The target was acyl carrier protein from Sphingomonadaceae.

Target sequence: MTPADRTRRILREHLGVDAEQLTDDAHLADDLGADSLDPVELALAVEDEFSITVTDDETAACTTVGDWIKLVEGRVG

Starting minibinder sequence: SPSEGEALMALLEKYAEKHPDEMREVGKAVMEEDDAEEAAELAVELMAEKIGDELGLDEDEIEEAKEEGKEILKDKNVEFSVLRLFAMYSRQ

A model of the two together, with the target as the first chain:
Amino acid sequence: MTPADRTRRILREHLGVDAEQLTDDAHLADDLGADSLDPVELALAVEDEFSITVTDDETAACTTVGDWIKLVEGRVG
Amino acid sequence: SPSEGEALMALLEKYAEKHPDEMREVGKAVMEEDDAEEAAELAVELMAEKIGDELGLDEDEIEEAKEEGKEILKDKNVEFSVLRLFAMYSRQ
């Protein structure tokens, strides 16, 4: 699976949404129902999946599905 | 202030190293909250009691520590760092 596909799987499983909802421009809170704790848990899930470190500033900047994918793609090369 | 947040995190991390099972228990309770602000305040309240007891603080001192911790949590970077710590421990 590509890093983007693995990232979408994390988002889908954590947020309990359908794969069709995970468009790059989908907002986690506004479109996918994420609560204010979800970014914390997603950061840890991404760190575990990809063996990277995600800072709180980077997490705060990730408001869409596409933001998370770009963060991961920038780290795993 | 940034230095207050750093001091809070150092204190929590030091307690976690000594008491990982208690940190897991607190982490599970904290991560059951739906709202980040409420979760972080719960974490500070529970930890003020546990650390305060270890340090021999009285009830008034513990209540003061809770209020100080909640004030420090107004910095969203500190709030995130606190929540991340407890989320990590809640997983094991």

All structures and binding effects were predicted by a model, and experiments might show otherwise.

## Mutant 1: A87S

The swap A87S added a hydroxyl to an alanine in binder helix 5 that grazed target V40 and L44. The mutant ranked far worse than the starting design, which remained the incumbent. No reliable complex was obtained, but a polar group beside these hydrophobic residues would plausibly have lost contact with water without finding a hydrogen-bond partner.

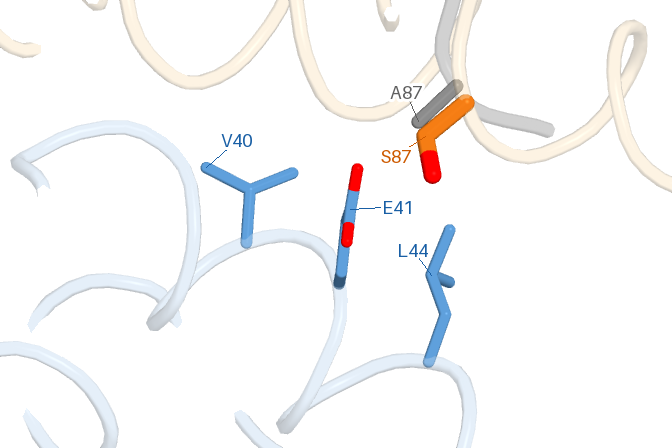
Binder swap A87S near target V40, E41 and L44, with the old side chain in gray, the new one in orange and target residues in blue. Here and below, any dashes link polar atoms that lie close in one sampled model; the text goes by what most predictions agree on, which may be fewer bonds.

## Mutant 2: A36D

A36D altered a residue in binder helix 3 that rested against target S36 and formed a backbone hydrogen bond to it. The swap was predicted to impair binding severely. The model could not place the mutant with confidence, perhaps because a carboxylate was hard to accommodate where the two chains came so close.

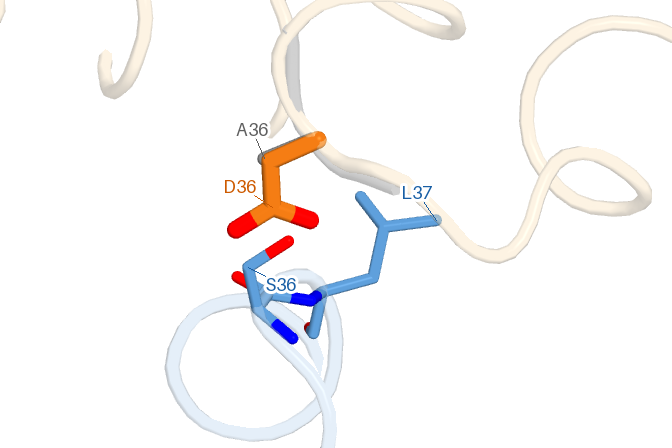
Binder swap A36D, overlaid on the incumbent's pose, with target S36 and L37.

## Mutant 3: D34T+R84H+R91K

In D34T+R84H+R91K, the first swap fell in a binder loop, where D34 lay in marginal contact with target D35, S36 and L37. The others fell in helix 5, where R84 and R91 both leaned on target L44 and formed salt bridges with E47 and D48, respectively. The mutant was expected to be a stronger binder and became the incumbent.

T34 settled against target D35, H84 contacted and hydrogen-bonded to target E47, and K91 kept the arginine's contacts. Binder F80 also gained packing with target A43 and T55. Removing a negative charge beside target D35 may have eased repulsion, and the compact histidine may have let helix 5 sit closer, but no swap could be credited individually.

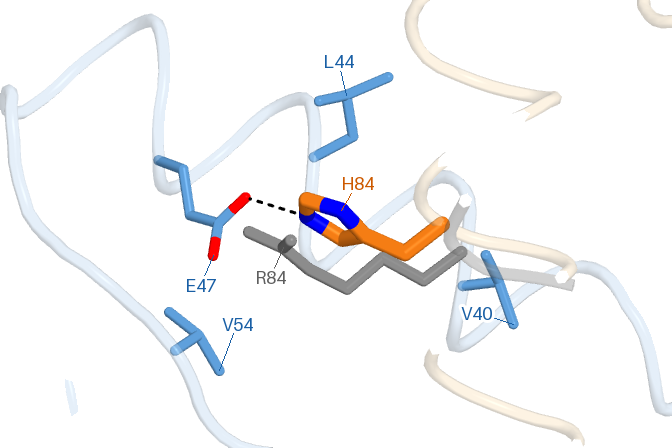
Binder swap R84H with target V40, L44, E47 and V54.

## Mutant 4: E33M

E33M replaced a glutamate in the same binder loop that just reached target L37. The result was a predicted gain, and the swap was carried forward. M33 touched L37 only lightly as well, so the contacts did not explain the improvement. Shedding a negative charge near a hydrophobic residue of an acidic target may have helped.

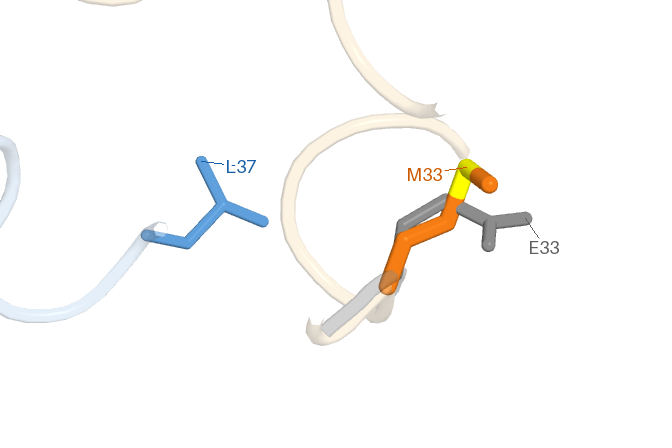
Binder swap E33M with target L37.

## Mutant 5: D21G+M33H+F80K

D21G+M33H+F80K changed binder D21 in helix 2, which had no persistent target contact, M33 at the edge of target L37, and F80 in helix 5, whose ring lay against target V40, A43, T55, D56 and T59. By the model, this mutant was much less likely to bind than the incumbent. It had no well-defined binding mode. Exchanging the broadly packed ring for a charged lysine was the likeliest cause, although glycine could have destabilized helix 2 and histidine could have undone the benefit of M33.

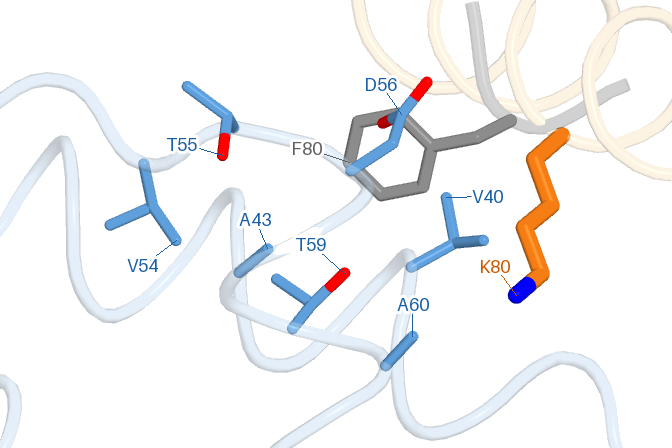
Binder swap F80K with target V40, A43, V54, T55, D56, T59 and A60.

## Mutant 6: F80M

F80M alone put a flexible hydrophobic chain in place of the binder ring that spanned target V40, A43, T55, D56 and T59. A large predicted loss followed. M80 retained target D56 and T59 but gave up V40, A43 and T55. Elsewhere, binder S81 gained a hydrogen bond to target D56, and binder H84 shifted its packing from target E47 to L44. Hydrophobicity alone thus seemed insufficient, probably because methionine could not cover the same surface as a flat ring.

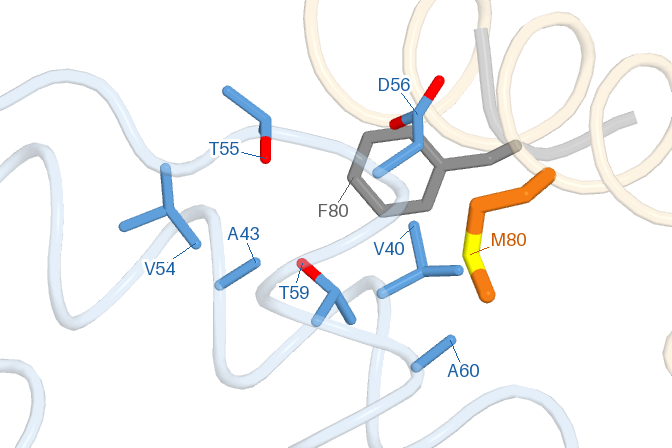
Binder swap F80M with target V40, A43, V54, T55, D56, T59 and A60.

## Mutant 7: A36I+A39M+F80V

A36I+A39M+F80V enlarged two alanines of binder helix 3, A36 against target S36 and A39 against target L37, and shortened F80 in its site between target V40 and T59. The mutant ranked far below the incumbent. Its position on the target was uncertain. Valine was probably too short to stand in for the ring, and the bulkier helix 3 residues may have added crowding, but these effects were not separable here.

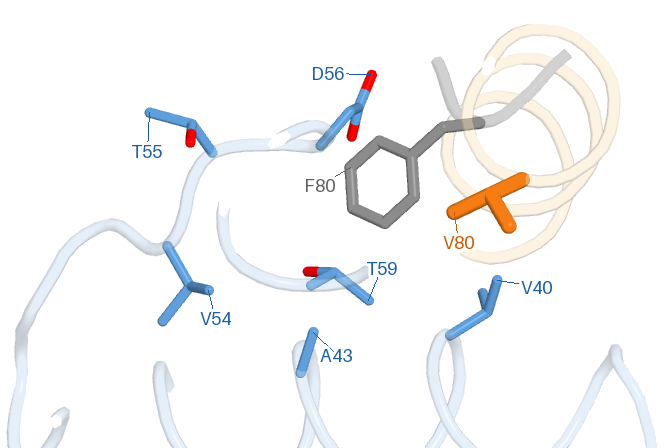
Binder swap F80V with target V40, A43, V54, T55, D56 and T59.

## Mutant 8: D35E+H84M+A87V

D35E+H84M+A87V involved binder loop residue D35, which skimmed target S36 and L37, H84, which contacted and hydrogen-bonded to target E47, and A87, which lightly touched target V40 and L44. The mutant was expected to be a much weaker binder.

E35 hydrogen-bonded to target S36, M84 lay against V40, A43 and L44, and V87 met L44. However, the bond to target E47 was gone, and binder M31 lost its packing with target L37. The added bulk on helix 5 may have displaced the binder, although no single swap could be blamed. New contacts did not by themselves make a better design.

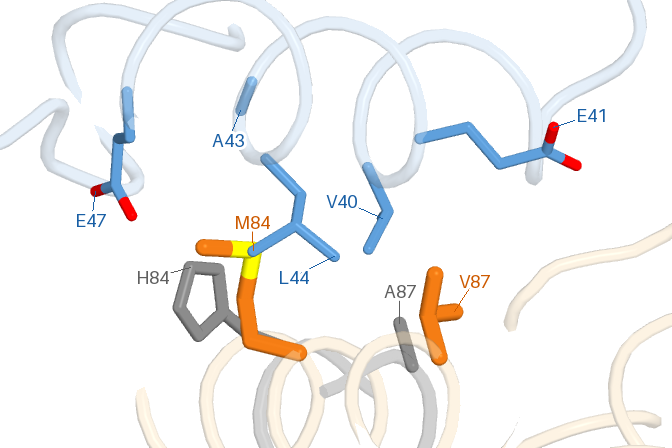
Binder swaps H84M+A87V with target V40, E41, A43, L44 and E47.

## Mutant 9: S3A

S3A removed a hydroxyl from binder helix 1, at a position without lasting target contact. Predicted binding was essentially unchanged, and the incumbent was retained. A3 did not engage the target either, consistent with a conservative swap outside the interface.

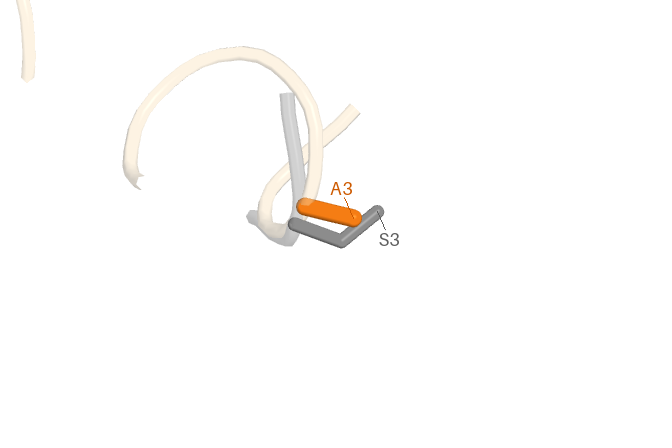
Binder swap S3A, with no target residue near enough to be drawn.

## Mutant 10: M31T+F80M+K91Q

M31T+F80M+K91Q replaced M31 of binder helix 2, which lay across target L37 and E41, F80 in its site between target V40 and T59, and K91, which by this stage contacted only target L44. Together the swaps were predicted to impair binding greatly. The model found no dependable arrangement of the complex. F80M had already caused a large predicted loss alone and may have sufficed, leaving the roles of the other swaps unresolved.

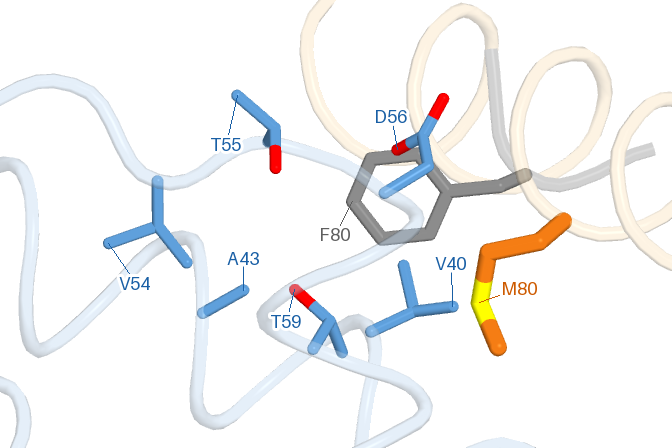
Binder swap F80M with target V40, A43, V54, T55, D56 and T59.

## Mutant 11: A36I

A36I, now on its own, enlarged the binder alanine that sat against target S36 and bonded to it through the backbone. The mutant ranked worse than the incumbent. I36 kept both interactions and also reached target L37, so the contacts offered no clear explanation. Taken with A36D, the result suggested that this close approach favored a small side chain, with hydrophobic bulk tolerated better than negative charge.

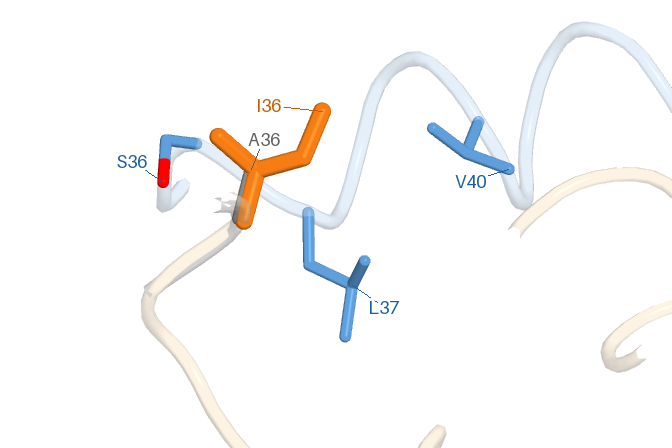
Binder swap A36I with target S36, L37 and V40.

## Mutant 12: K76Y

K76Y replaced a lysine in binder helix 5 that made glancing contact with target D56. The model judged the mutant less likely to bind. Y76 formed no stable contact with the target. The lysine may have supplied electrostatic attraction to the acidic surface, which requires no tight packing and which a neutral tyrosine could not replace.

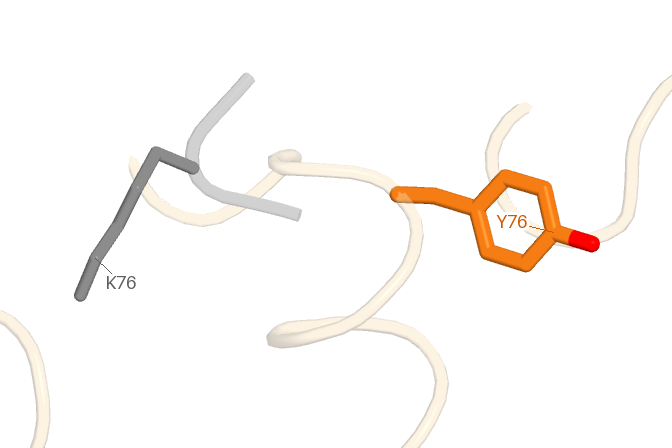
Binder swap K76Y, with the incumbent overlaid on the mutant's pose and no target residue near enough to be drawn.

## Mutant 13: M31V

M31V shortened the binder helix 2 side chain that extended over target L37 and E41. The predicted loss was large. V31 kept contact with E41 but not L37, and binder A39 also came away from target L37. The reach of methionine therefore appeared to support the packing around this leucine in a way that a short, β-branched residue could not.

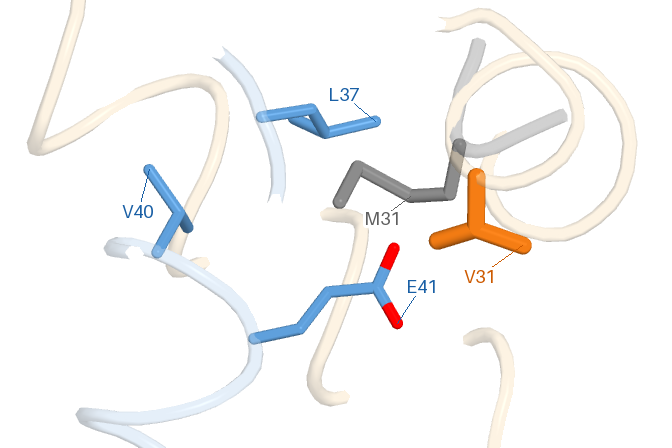
Binder swap M31V with target L37, V40 and E41.

## Mutant 14: A87G

A87G removed the binder methyl group that brushed target V40 and L44. The swap was predicted to improve binding, and the mutant became the incumbent. G87 itself made only faint contact with L44, but binder H84 gained packing against that residue and binder D35 gained a hydrogen bond to target S36.

Although glycine usually costs helix stability, the missing side chain may have allowed the binder to seat more closely. A shortage of space at position 87 would also fit the predicted losses with serine and with the combination containing valine.

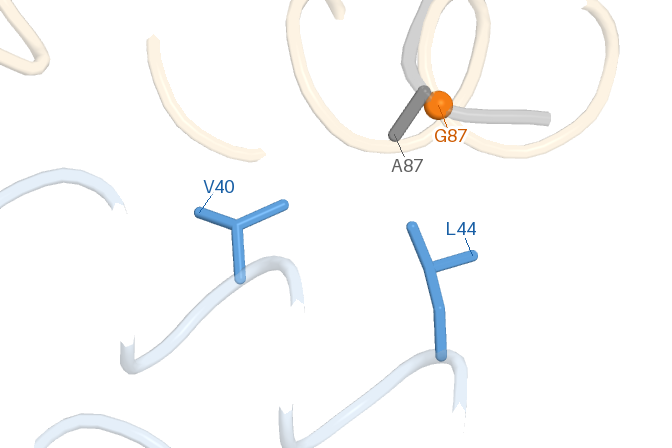
Binder swap A87G with target V40 and L44.

## Mutant 15: V30L+M31K+L83V

V30L+M31K+L83V altered binder residues surrounding target L37. In helix 2, V30 grazed it and M31 covered it along with target E41, while L83 in helix 5 contacted it and target V40. The mutant ranked much worse than the incumbent. No trustworthy bound structure emerged. A new charge at position 31 and a shorter chain at position 83 could both have disrupted the hydrophobic cluster, though the swaps were not tested separately.

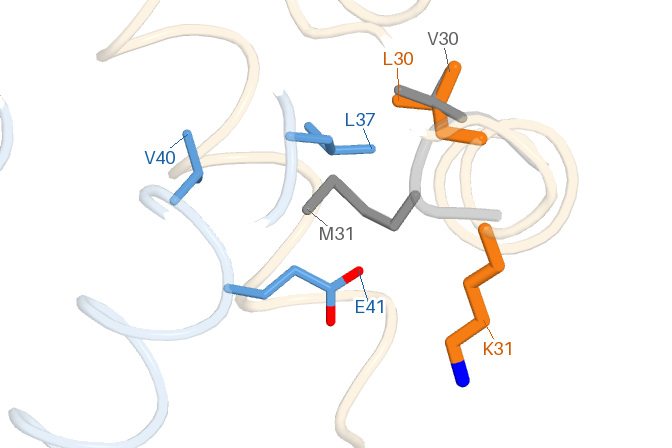
Binder swaps V30L+M31K, overlaid on the incumbent's pose, with target L37, V40 and E41.

## Mutant 16: F80M

F80M was made in the incumbent carrying G87, where binder F80 still lay against target V40, A43, T55, D56 and T59. The mutant was expected to be a far weaker binder. M80 held D56 and T59 and added A60, and binder S81 hydrogen-bonded to target D56, but contact with V40, A43 and T55 was again lost. The same result in two backgrounds supported the inference that this site favored the breadth of the aromatic ring.

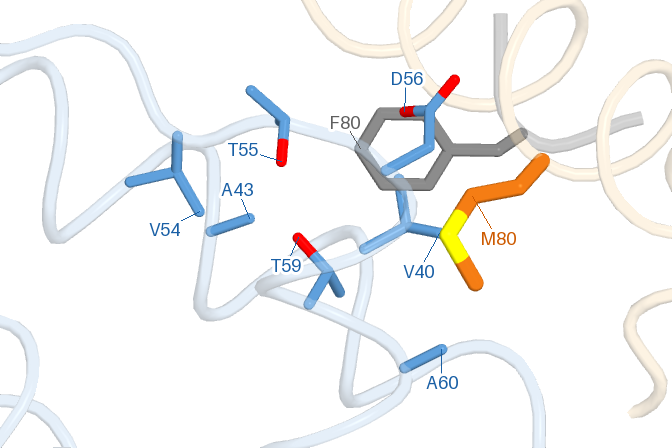
Binder swap F80M with target V40, A43, V54, T55, D56, T59 and A60.

## Final design and target preferences

The best design was mutant 14, which carried E33M+D34T+R84H+A87G+R91K. It ranked far better than the starting design, and its interface was predicted with confidence.

Final minibinder sequence: SPSEGEALMALLEKYAEKHPDEMREVGKAVMEMTDAEEAAELAVELMAEKIGDELGLDEDEIEEAKEEGKEILKDKNVEFSVLHLFGMYSKQ

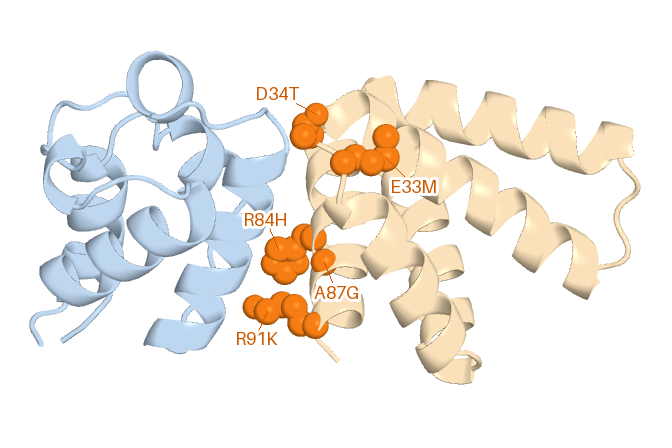
The final complex, with the target in pale blue, the binder in pale orange and side chains that differ from the start as orange spheres.

The predictions favored keeping the hydrophobic center of the interface. This comprised an aromatic binder F80 across target V40, A43, T55, D56 and T59, a long M31 over target L37 and E41, and L83 against target L37 and V40. Single swaps supported the importance of F80 and M31, whereas L83 was changed only in combination.

Around this center, the model preferred small residues at close approaches, namely alanine at binder position 36 and glycine at 87, together with well-placed polar groups. Target S36 formed backbone hydrogen bonds with binder T34 and A36 and a further bond with binder D35, while binder H84 bonded to target E47 and rested against L44. Neutral residues were favored over acidic ones at binder position 33 and possibly 34, although T34, H84 and K91 arrived together, and K91 was not among the final steady contacts.

The predictions argued against replacing the ring at binder position 80, shortening M31, adding bulk or polarity at 36 or 87, and trading the peripheral K76 for tyrosine. Overall, they favored a binder that preserved its packing around target L37 and V40, carried less negative charge in the adjoining loop, and left room for helix 5 to approach target L44.